The target was prefoldin subunit alpha from Candidatus Woesearchaeota.

Target sequence: MASEEEKKLELEACYRSLQQASQQLRELQKAVEILDNQLIDISSLLQALQDIKEVESGREILVPISNGIFINARLAEHDSFLVNVGSGVVVRKSLGETSELLQGRFSEVDAQRSEMLKQFEKSSATAQELEKRLQTLLGKG

Starting minibinder sequence: SLPKVEMKLARGPNGKLGPVLVVNFDALSPDEQAEFAALETDVQRAAAAAGGDDDDPALVEAERRMRAYVERLRQ

A model of the two together, with the target as the first chain:
Amino acid sequence: MASEEEKKLELEACYRSLQQASQQLRELQKAVEILDNQLIDISSLLQALQDIKEVESGREILVPISNGIFINARLAEHDSFLVNVGSGVVVRKSLGETSELLQGRFSEVDAQRSEMLKQFEKSSATAQELEKRLQTLLGKG
Amino acid sequence: SLPKVEMKLARGPNGKLGPVLVVNFDALSPDEQAEFAALETDVQRAAAAAGGDDDDPALVEAERRMRAYVERLRQ
Repeated sequence: MASEEEKKLELEACYRSLQQASQQLRELQKAVEILDNQLIDISSLLQALQDIKEVESGREILVPISNGIFINARLAEHDSFLVNVGSGVVVRKSLGETSELLQGRFSEVDAQRSEMLKQFEKSSATAQELEKRLQTLLGKG
Repeated sequence: SLPKVEMKLARGPNGKLGPVLVVNFDALSPDEQAEFAALETDVQRAAAAAGGDDDDPALVEAERRMRAYVERLRQ
């Protein structure tokens, strides 16, 4: 009688803990995917900065207006870059300053990604232990 | 020689051309440089704390303060 009630309470607690761990794993996976995409975007932008360094001022370029429609333009002097810092404010920065800013953002995002992966590993190990405990409680009982 | 602040048209996230204020940092006095850099840092810190929430109150306030200062410089 008391053993059966204790077993029922233990099963309910285990199941709730497993549900919470499973939800956390899904949330962490989504967060890591977002951070991965941000790292890819930052890497592409760093490469674009290096590429534009090689382009002469005055070169004719195509600027997209809409999907598949372009307008001709000439690349103006590009010794510096215009960096959006929020609220419709843009700051003129050198190539070096822009690159340092992007490298700093890459490092911050990479650190956040590493922390999320550590949390994912911890929650995954917890979920695995809870699954084994649940199987034991159900299979023996 | 560039002015401290100039207005340019840029395509926004909605696809429409709109005004942006361009801050030419090197044209600022040393005191102006320090103040603007502090405001920019405050925005960066608030944005990081907001975790992608563009409507976070601390971020909105930090951005408001930076914009207001830049508009004063423009005069």

All structures and outcomes described here were computed, and statements about binding reflect predicted interface quality, untested by experiment.

## Variant 1

Swapping V to F at position 20, in the binder's second strand, was predicted to be neutral. The ring kept the valine's contact with target V90 and also reached G88, while binder E63 met G86. However, binder E6, V23 and N24 lost their polar links to target R92, which may have offset these gains. The starting design remained the parent.

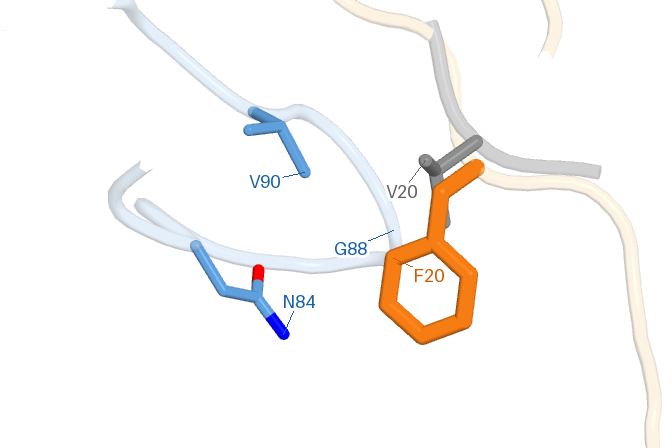
V to F at position 20 beside target N84, G88 and V90, with the old side chain gray, the new one orange and target residues blue. Here and below, any dashes link polar atoms that lie close in one sampled model; some don't hold up in repeat predictions, and the text doesn't count them.

## Variant 2

E to W at position 6, together with V to D at position 23, ranked far worse and was discarded. No reliable binding pose emerged. In the parent, E6 on the first strand formed a salt bridge with target R92, and V23 on the second made backbone hydrogen bonds to V90 and R92. Tryptophan cannot form that bridge and aspartate suits strands poorly, so either swap could have contributed.

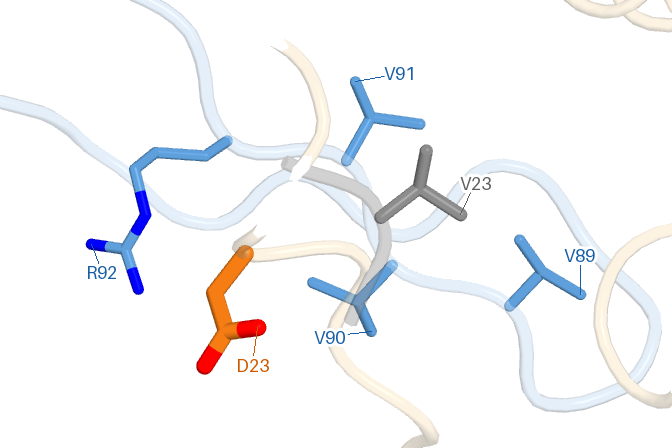
V to D at position 23, overlaid on the parent's pose, with target V89, V90, V91 and R92.

## Variant 3

A to R at position 48, in the first helix, left the ranking about the same. The alanine had no consistent partner, whereas the arginine formed a salt bridge with target E108. Exposed charge pairs often gain little over contact with water, a possible explanation here. The parent was retained.

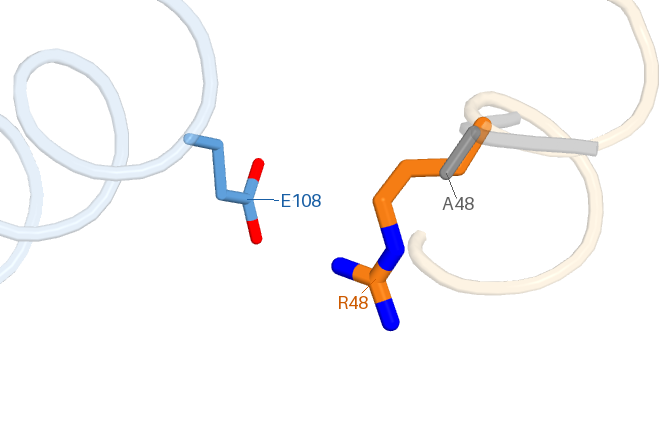
A to R at position 48, with target E108.

## Variant 4

The predicted effect of E to F at position 40, also in the first helix, was negligible. Both side chains lay against target V85. The salt bridge to K93 disappeared and binder V22 gained contact with L82, apparently an even trade. The swap was not kept.

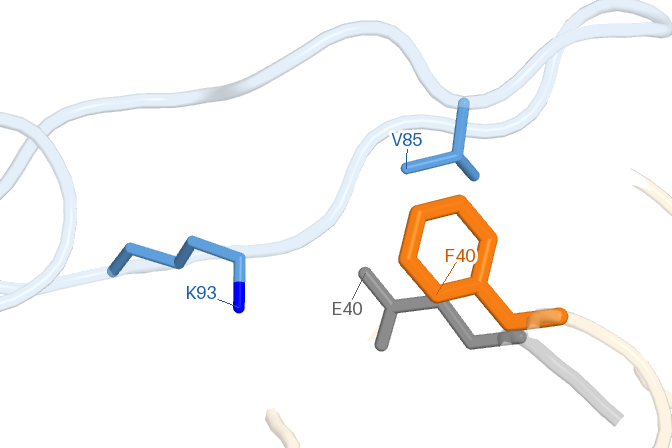
E to F at position 40, with target V85 and K93.

## Variant 5

L to M at position 21 came out level in the prediction, and the parent stayed. Both residues hydrogen-bonded to target G88 and V90 through the backbone. This strand-to-strand pairing uses main-chain atoms, which probably explains the indifference to the side chain.

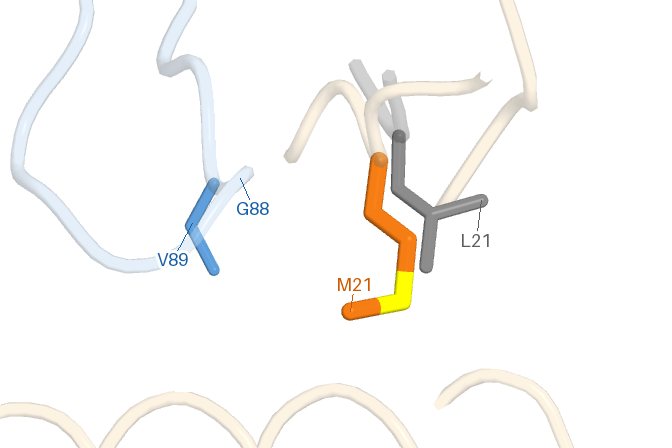
L to M at position 21, with target G88 and V89.

## Variant 6

Combining L to M at position 2 with M to F at position 66 was computed to be unfavorable. Near the binder's N-terminus, M2 only grazed target R92, against which the leucine had rested. In the second helix, F66 retained V85 and V89 but lost G86, and binder E40 lost its bridge to K93. A rigid ring may fit this surface less well than flexible methionine, although the swaps were not separated. Both were dropped.

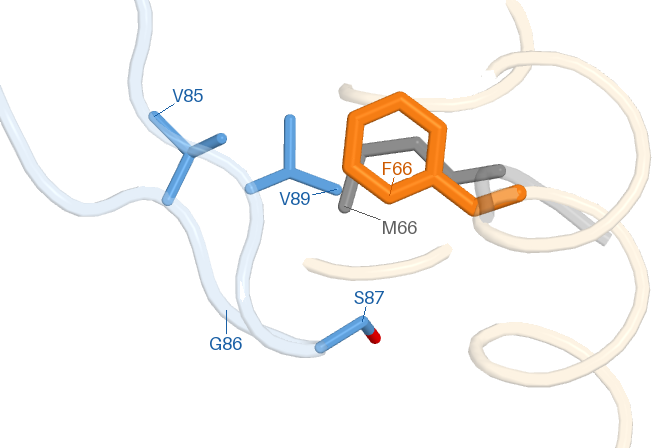
M to F at position 66, with target V85, G86, S87 and V89.

## Variant 7

V to E at position 22, in the second strand, ranked better and became the parent. The glutamate preserved contact with target V90, added L82 and formed a salt bridge with R92. Its methylene groups could thus cover hydrophobic residues while its tip met a positive charge. That combination seemingly outweighed the loss of the links from binder E6, V23 and N24 to R92.

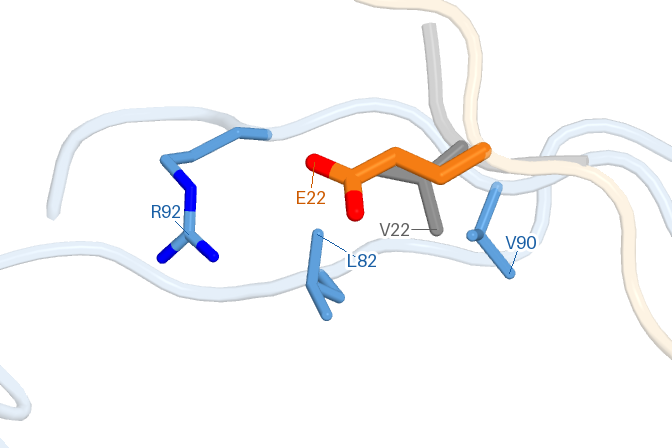
V to E at position 22, with target L82, V90 and R92.

## Variant 8

A variant carrying V to A at position 20, F to H at position 36, E to D at position 40 and R to E at position 67 came out far behind in the prediction. It could not be placed confidently on the target and was discarded. In the parent, binder V20 had contacted target V90, F36 had covered V89 and V91, E40 had met V85 and K93, and R67 had brushed S87. Smaller or more polar side chains plausibly eroded the hydrophobic contact, but no single swap could be blamed.

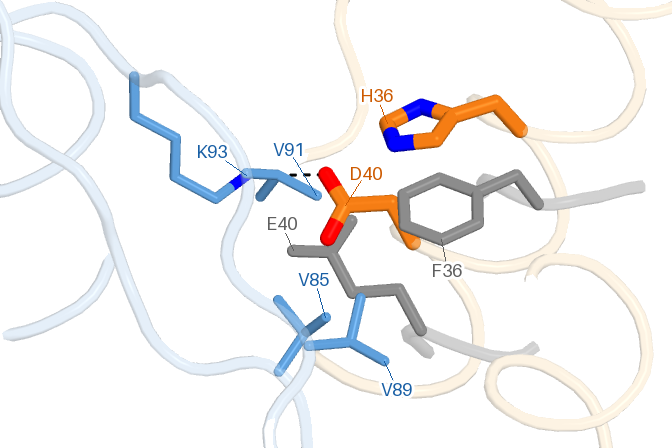
E to D at position 40 and F to H at position 36, with target V85, V89, V91 and K93.

## Variant 9

V to F at position 20, now alongside E22, was again predicted to be neutral. The side chain exchanged target V90 for G88, and binder M66 gained G86. Contact seemed to be redistributed rather than improved, and the parent was unchanged.

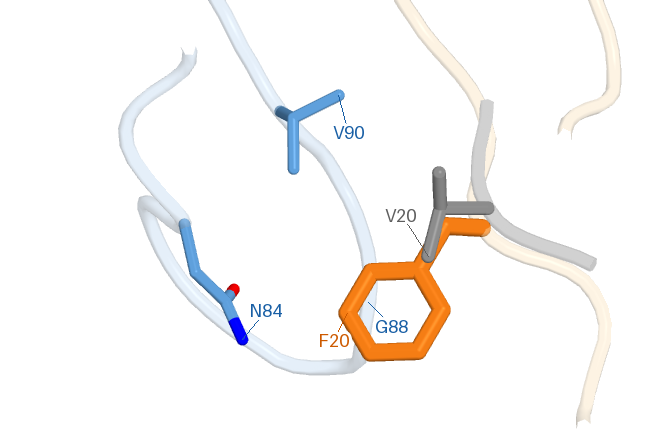
V to F at position 20, with target N84, G88 and V90.

## Variant 10

L to I at position 21, E to V at position 22, A to E at position 48 and D to E at position 54 were together predicted to be deleterious. I21 maintained the backbone pairing, and loop position 54 had no consistent partner before or after. V22 still touched target L82 and V90 but could not bridge to R92, which returned to binder L2, E6 and V23. Position 48 lost a backbone hydrogen bond to target Q112 and placed a negative charge near E108. Binder F36 and M66 also lost V89. Poorer charge matching and packing were both plausible causes, and none of the swaps was kept.

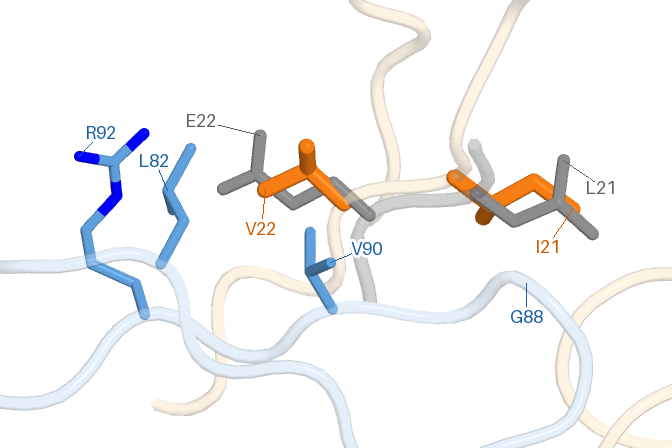
E to V at position 22 and L to I at position 21, with target L82, G88, V90 and R92.

## Variant 11

L to R at position 21 with R to N at position 67 ranked about the same as the parent, which was retained. Even a charged residue at 21 preserved the backbone bonds to target G88 and V90. In the second helix, R67 had only skimmed S87, and N67 skimmed S87 and V89, so there was probably little to lose.

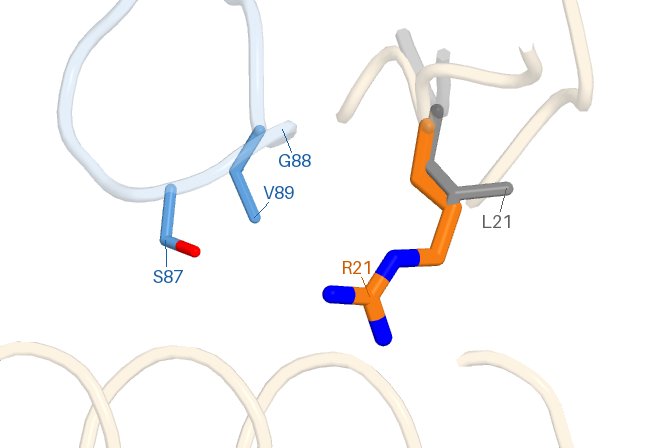
L to R at position 21, with target S87, G88 and V89.

## Variant 12

The predicted effect of F to V at position 36 plus Q to L at position 44, both in the first helix, was negative. L44 settled against target L101, which the glutamine had hardly reached. V36, however, made no lasting contact where phenylalanine had covered V89 and V91. Losing that cover was the likelier cause, though it was not tested alone. Neither swap was carried forward.

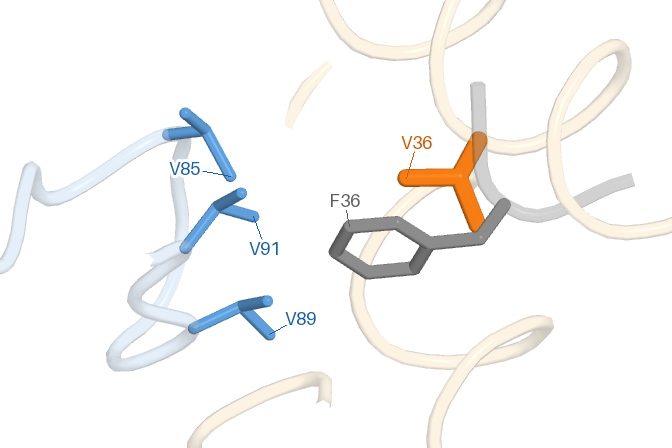
F to V at position 36, with target V85, V89 and V91.

## Variant 13

L to Y at position 21, E to L at position 22, F to Y at position 36 and R to K at position 67 jointly ranked far worse and were dropped. The prediction gave no dependable pose. The parent's backbone pairing at 21 and light touch on target S87 at 67 had already tolerated substitution. Suspicion therefore fell more on removing the charge that paired with R92, or on adding a hydroxyl to the ring covering V89 and V91.

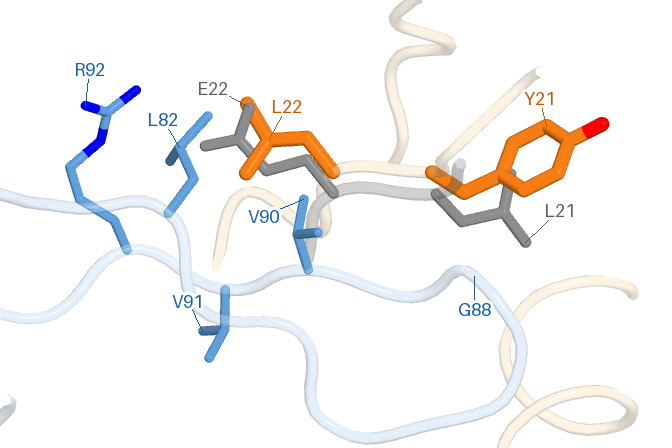
E to L at position 22 and L to Y at position 21, with target L82, G88, V90, V91 and R92.

## Variant 14

R to F at position 11 with G to M at position 51 was computed to be favorable, giving a new parent. On the first strand, R11 had lain against target I65 and hydrogen-bonded to its backbone, whereas F11 packed against V63, I65 and I71. Loop residue G51 had scarcely touched target Q38, while M51 reached A31 and L35 on that helix. Each swap supplied a nonpolar side chain to a nonpolar patch, so either or both could account for the gain.

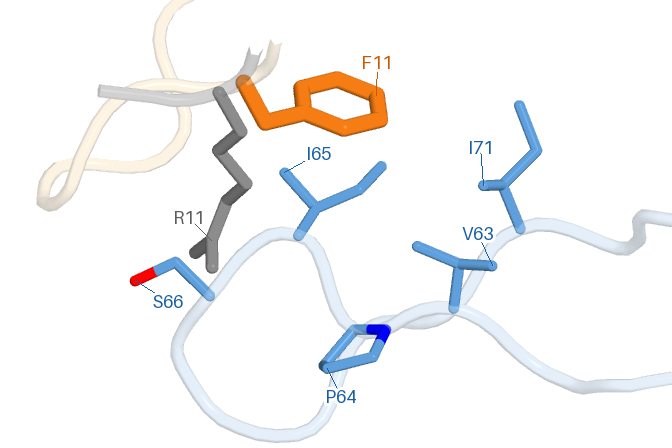
R to F at position 11, with target V63, P64, I65, S66 and I71.

## Variant 15

V to I at position 23 and F to K at position 36 came out behind in the prediction and were not kept. I23 preserved the backbone bond to target V90 and added packing on V89 and V91. K36 held only V91, where the ring had also covered V85 and V89. Binder V20 lost G88, and E63 replaced R67 in hydrogen-bonding to S87. The isoleucine apparently could not compensate for a charged residue on this hydrophobic patch.

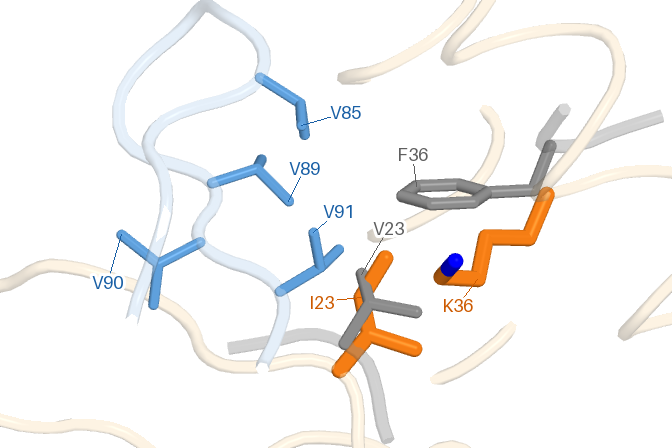
V to I at position 23 and F to K at position 36, with target V85, V89, V90 and V91.

## Variant 16

Pairing L to Y at position 21 with A to R at position 48 was predicted to be neutral, so the parent stood. Y21 kept the backbone pairing, and R48 bridged to target E108, which the alanine had only approached. Binder E63 gained contact with S87, but M66 lost V85 and R67 lost its hydrogen bond to S87. These shifts may have cancelled.

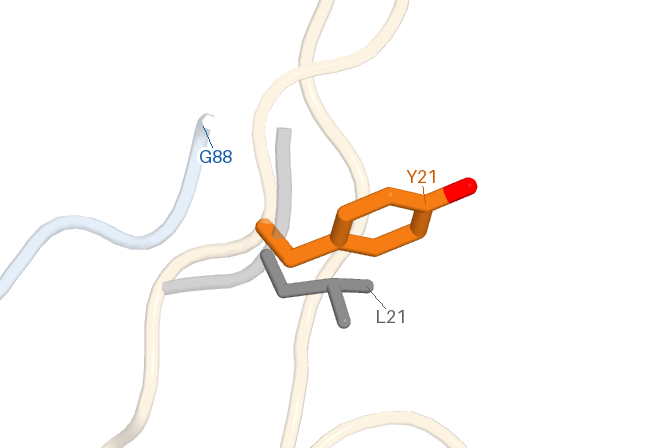
L to Y at position 21, with target G88.

## Variant 17

V to F at position 20, L to Y at position 21, A to R at position 48 and V to A at position 70 together ranked better, and this variant became the parent. F20 kept target G88 but gave up V90, Y21 maintained the pairing, and R48 bridged to E108. In the second helix, the smaller A70 still touched V89. Binder M51 gained I34 and R67 packed against S87, while E40 lost its bridge to K93. The first three swaps had been neutral in earlier variants. Alanine may have let the binder sit more comfortably, but its effect could not be separated from that of the combination.

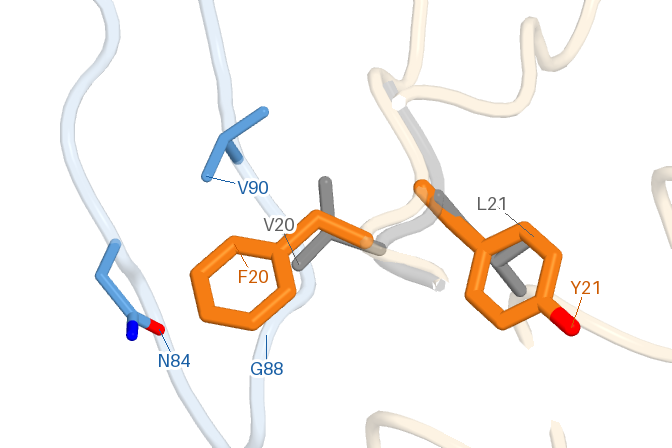
L to Y at position 21 and V to F at position 20, with target N84, G88 and V90.

## Variant 18

E to V at position 22 with E to K at position 63 was predicted to be strongly deleterious and was discarded. V22 retained target L82 and V90 but lost the bridge to R92, which again engaged binder E6, V23 and N24. In the second helix, position 63 shifted from target G86 to S87. Binder M51 also lost A31, I34 and L35, suggesting that the binder had moved. The result agreed with the earlier preference for E22, although K63 may have contributed.

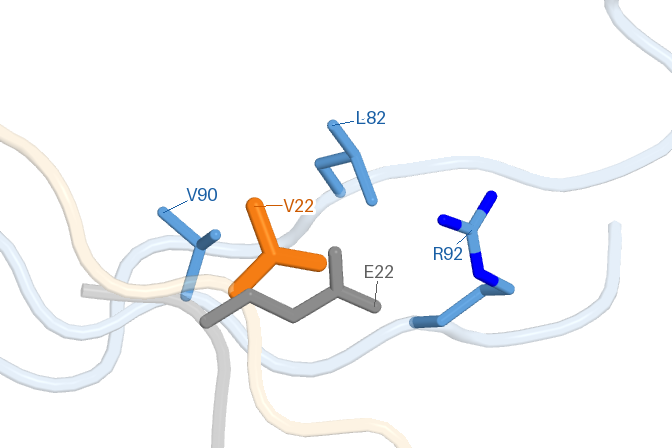
E to V at position 22, with target L82, V90 and R92.

## Final design and target preferences

Variant 17 was the best overall, ranking far better than the start, with a confidently predicted interface. It carried the new residues F11, F20, Y21, E22, R48, M51 and A70.

Final sequence: SLPKVEMKLAFGPNGKLGPFYEVNFDALSPDEQAEFAALETDVQRAARAAMGDDDDPALVEAERRMRAYAERLRQ

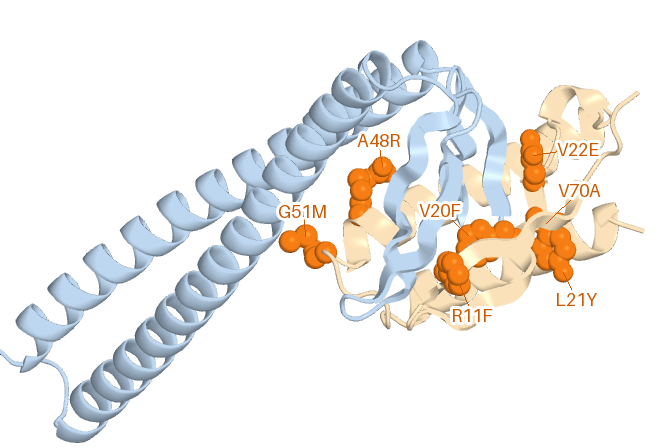
The final complex, with the target pale blue, the binder pale orange and side chains that differ from the start shown as orange spheres.

The predictions favored a binder strand paired with target G88 and V90 through the backbone at positions 21 and 23. Position 21 accepted methionine, arginine or tyrosine, and position 20 accepted valine or phenylalanine. The clearest side-chain preference was for glutamate at 22, lying across target L82 and V90 and pairing with R92.

Around this strand, the predictions favored nonpolar cover: F36 over target V89 and V91, M66 over V85, G86 and V89, and, as a pair, F11 against I65 and I71 and M51 against A31, I34 and L35. A small side chain sufficed at 70. Arginine at 48 matched target E108 but gave no gain alone, and the bridge from binder E40 to K93 appeared dispensable.

The predictions disfavored every variant that removed E22 or replaced F36, as well as those with aspartate at 23, glutamate at 48, lysine at 63 or phenylalanine at 66. Each of these changes came with other swaps, so they marked risks to avoid rather than individually established causes.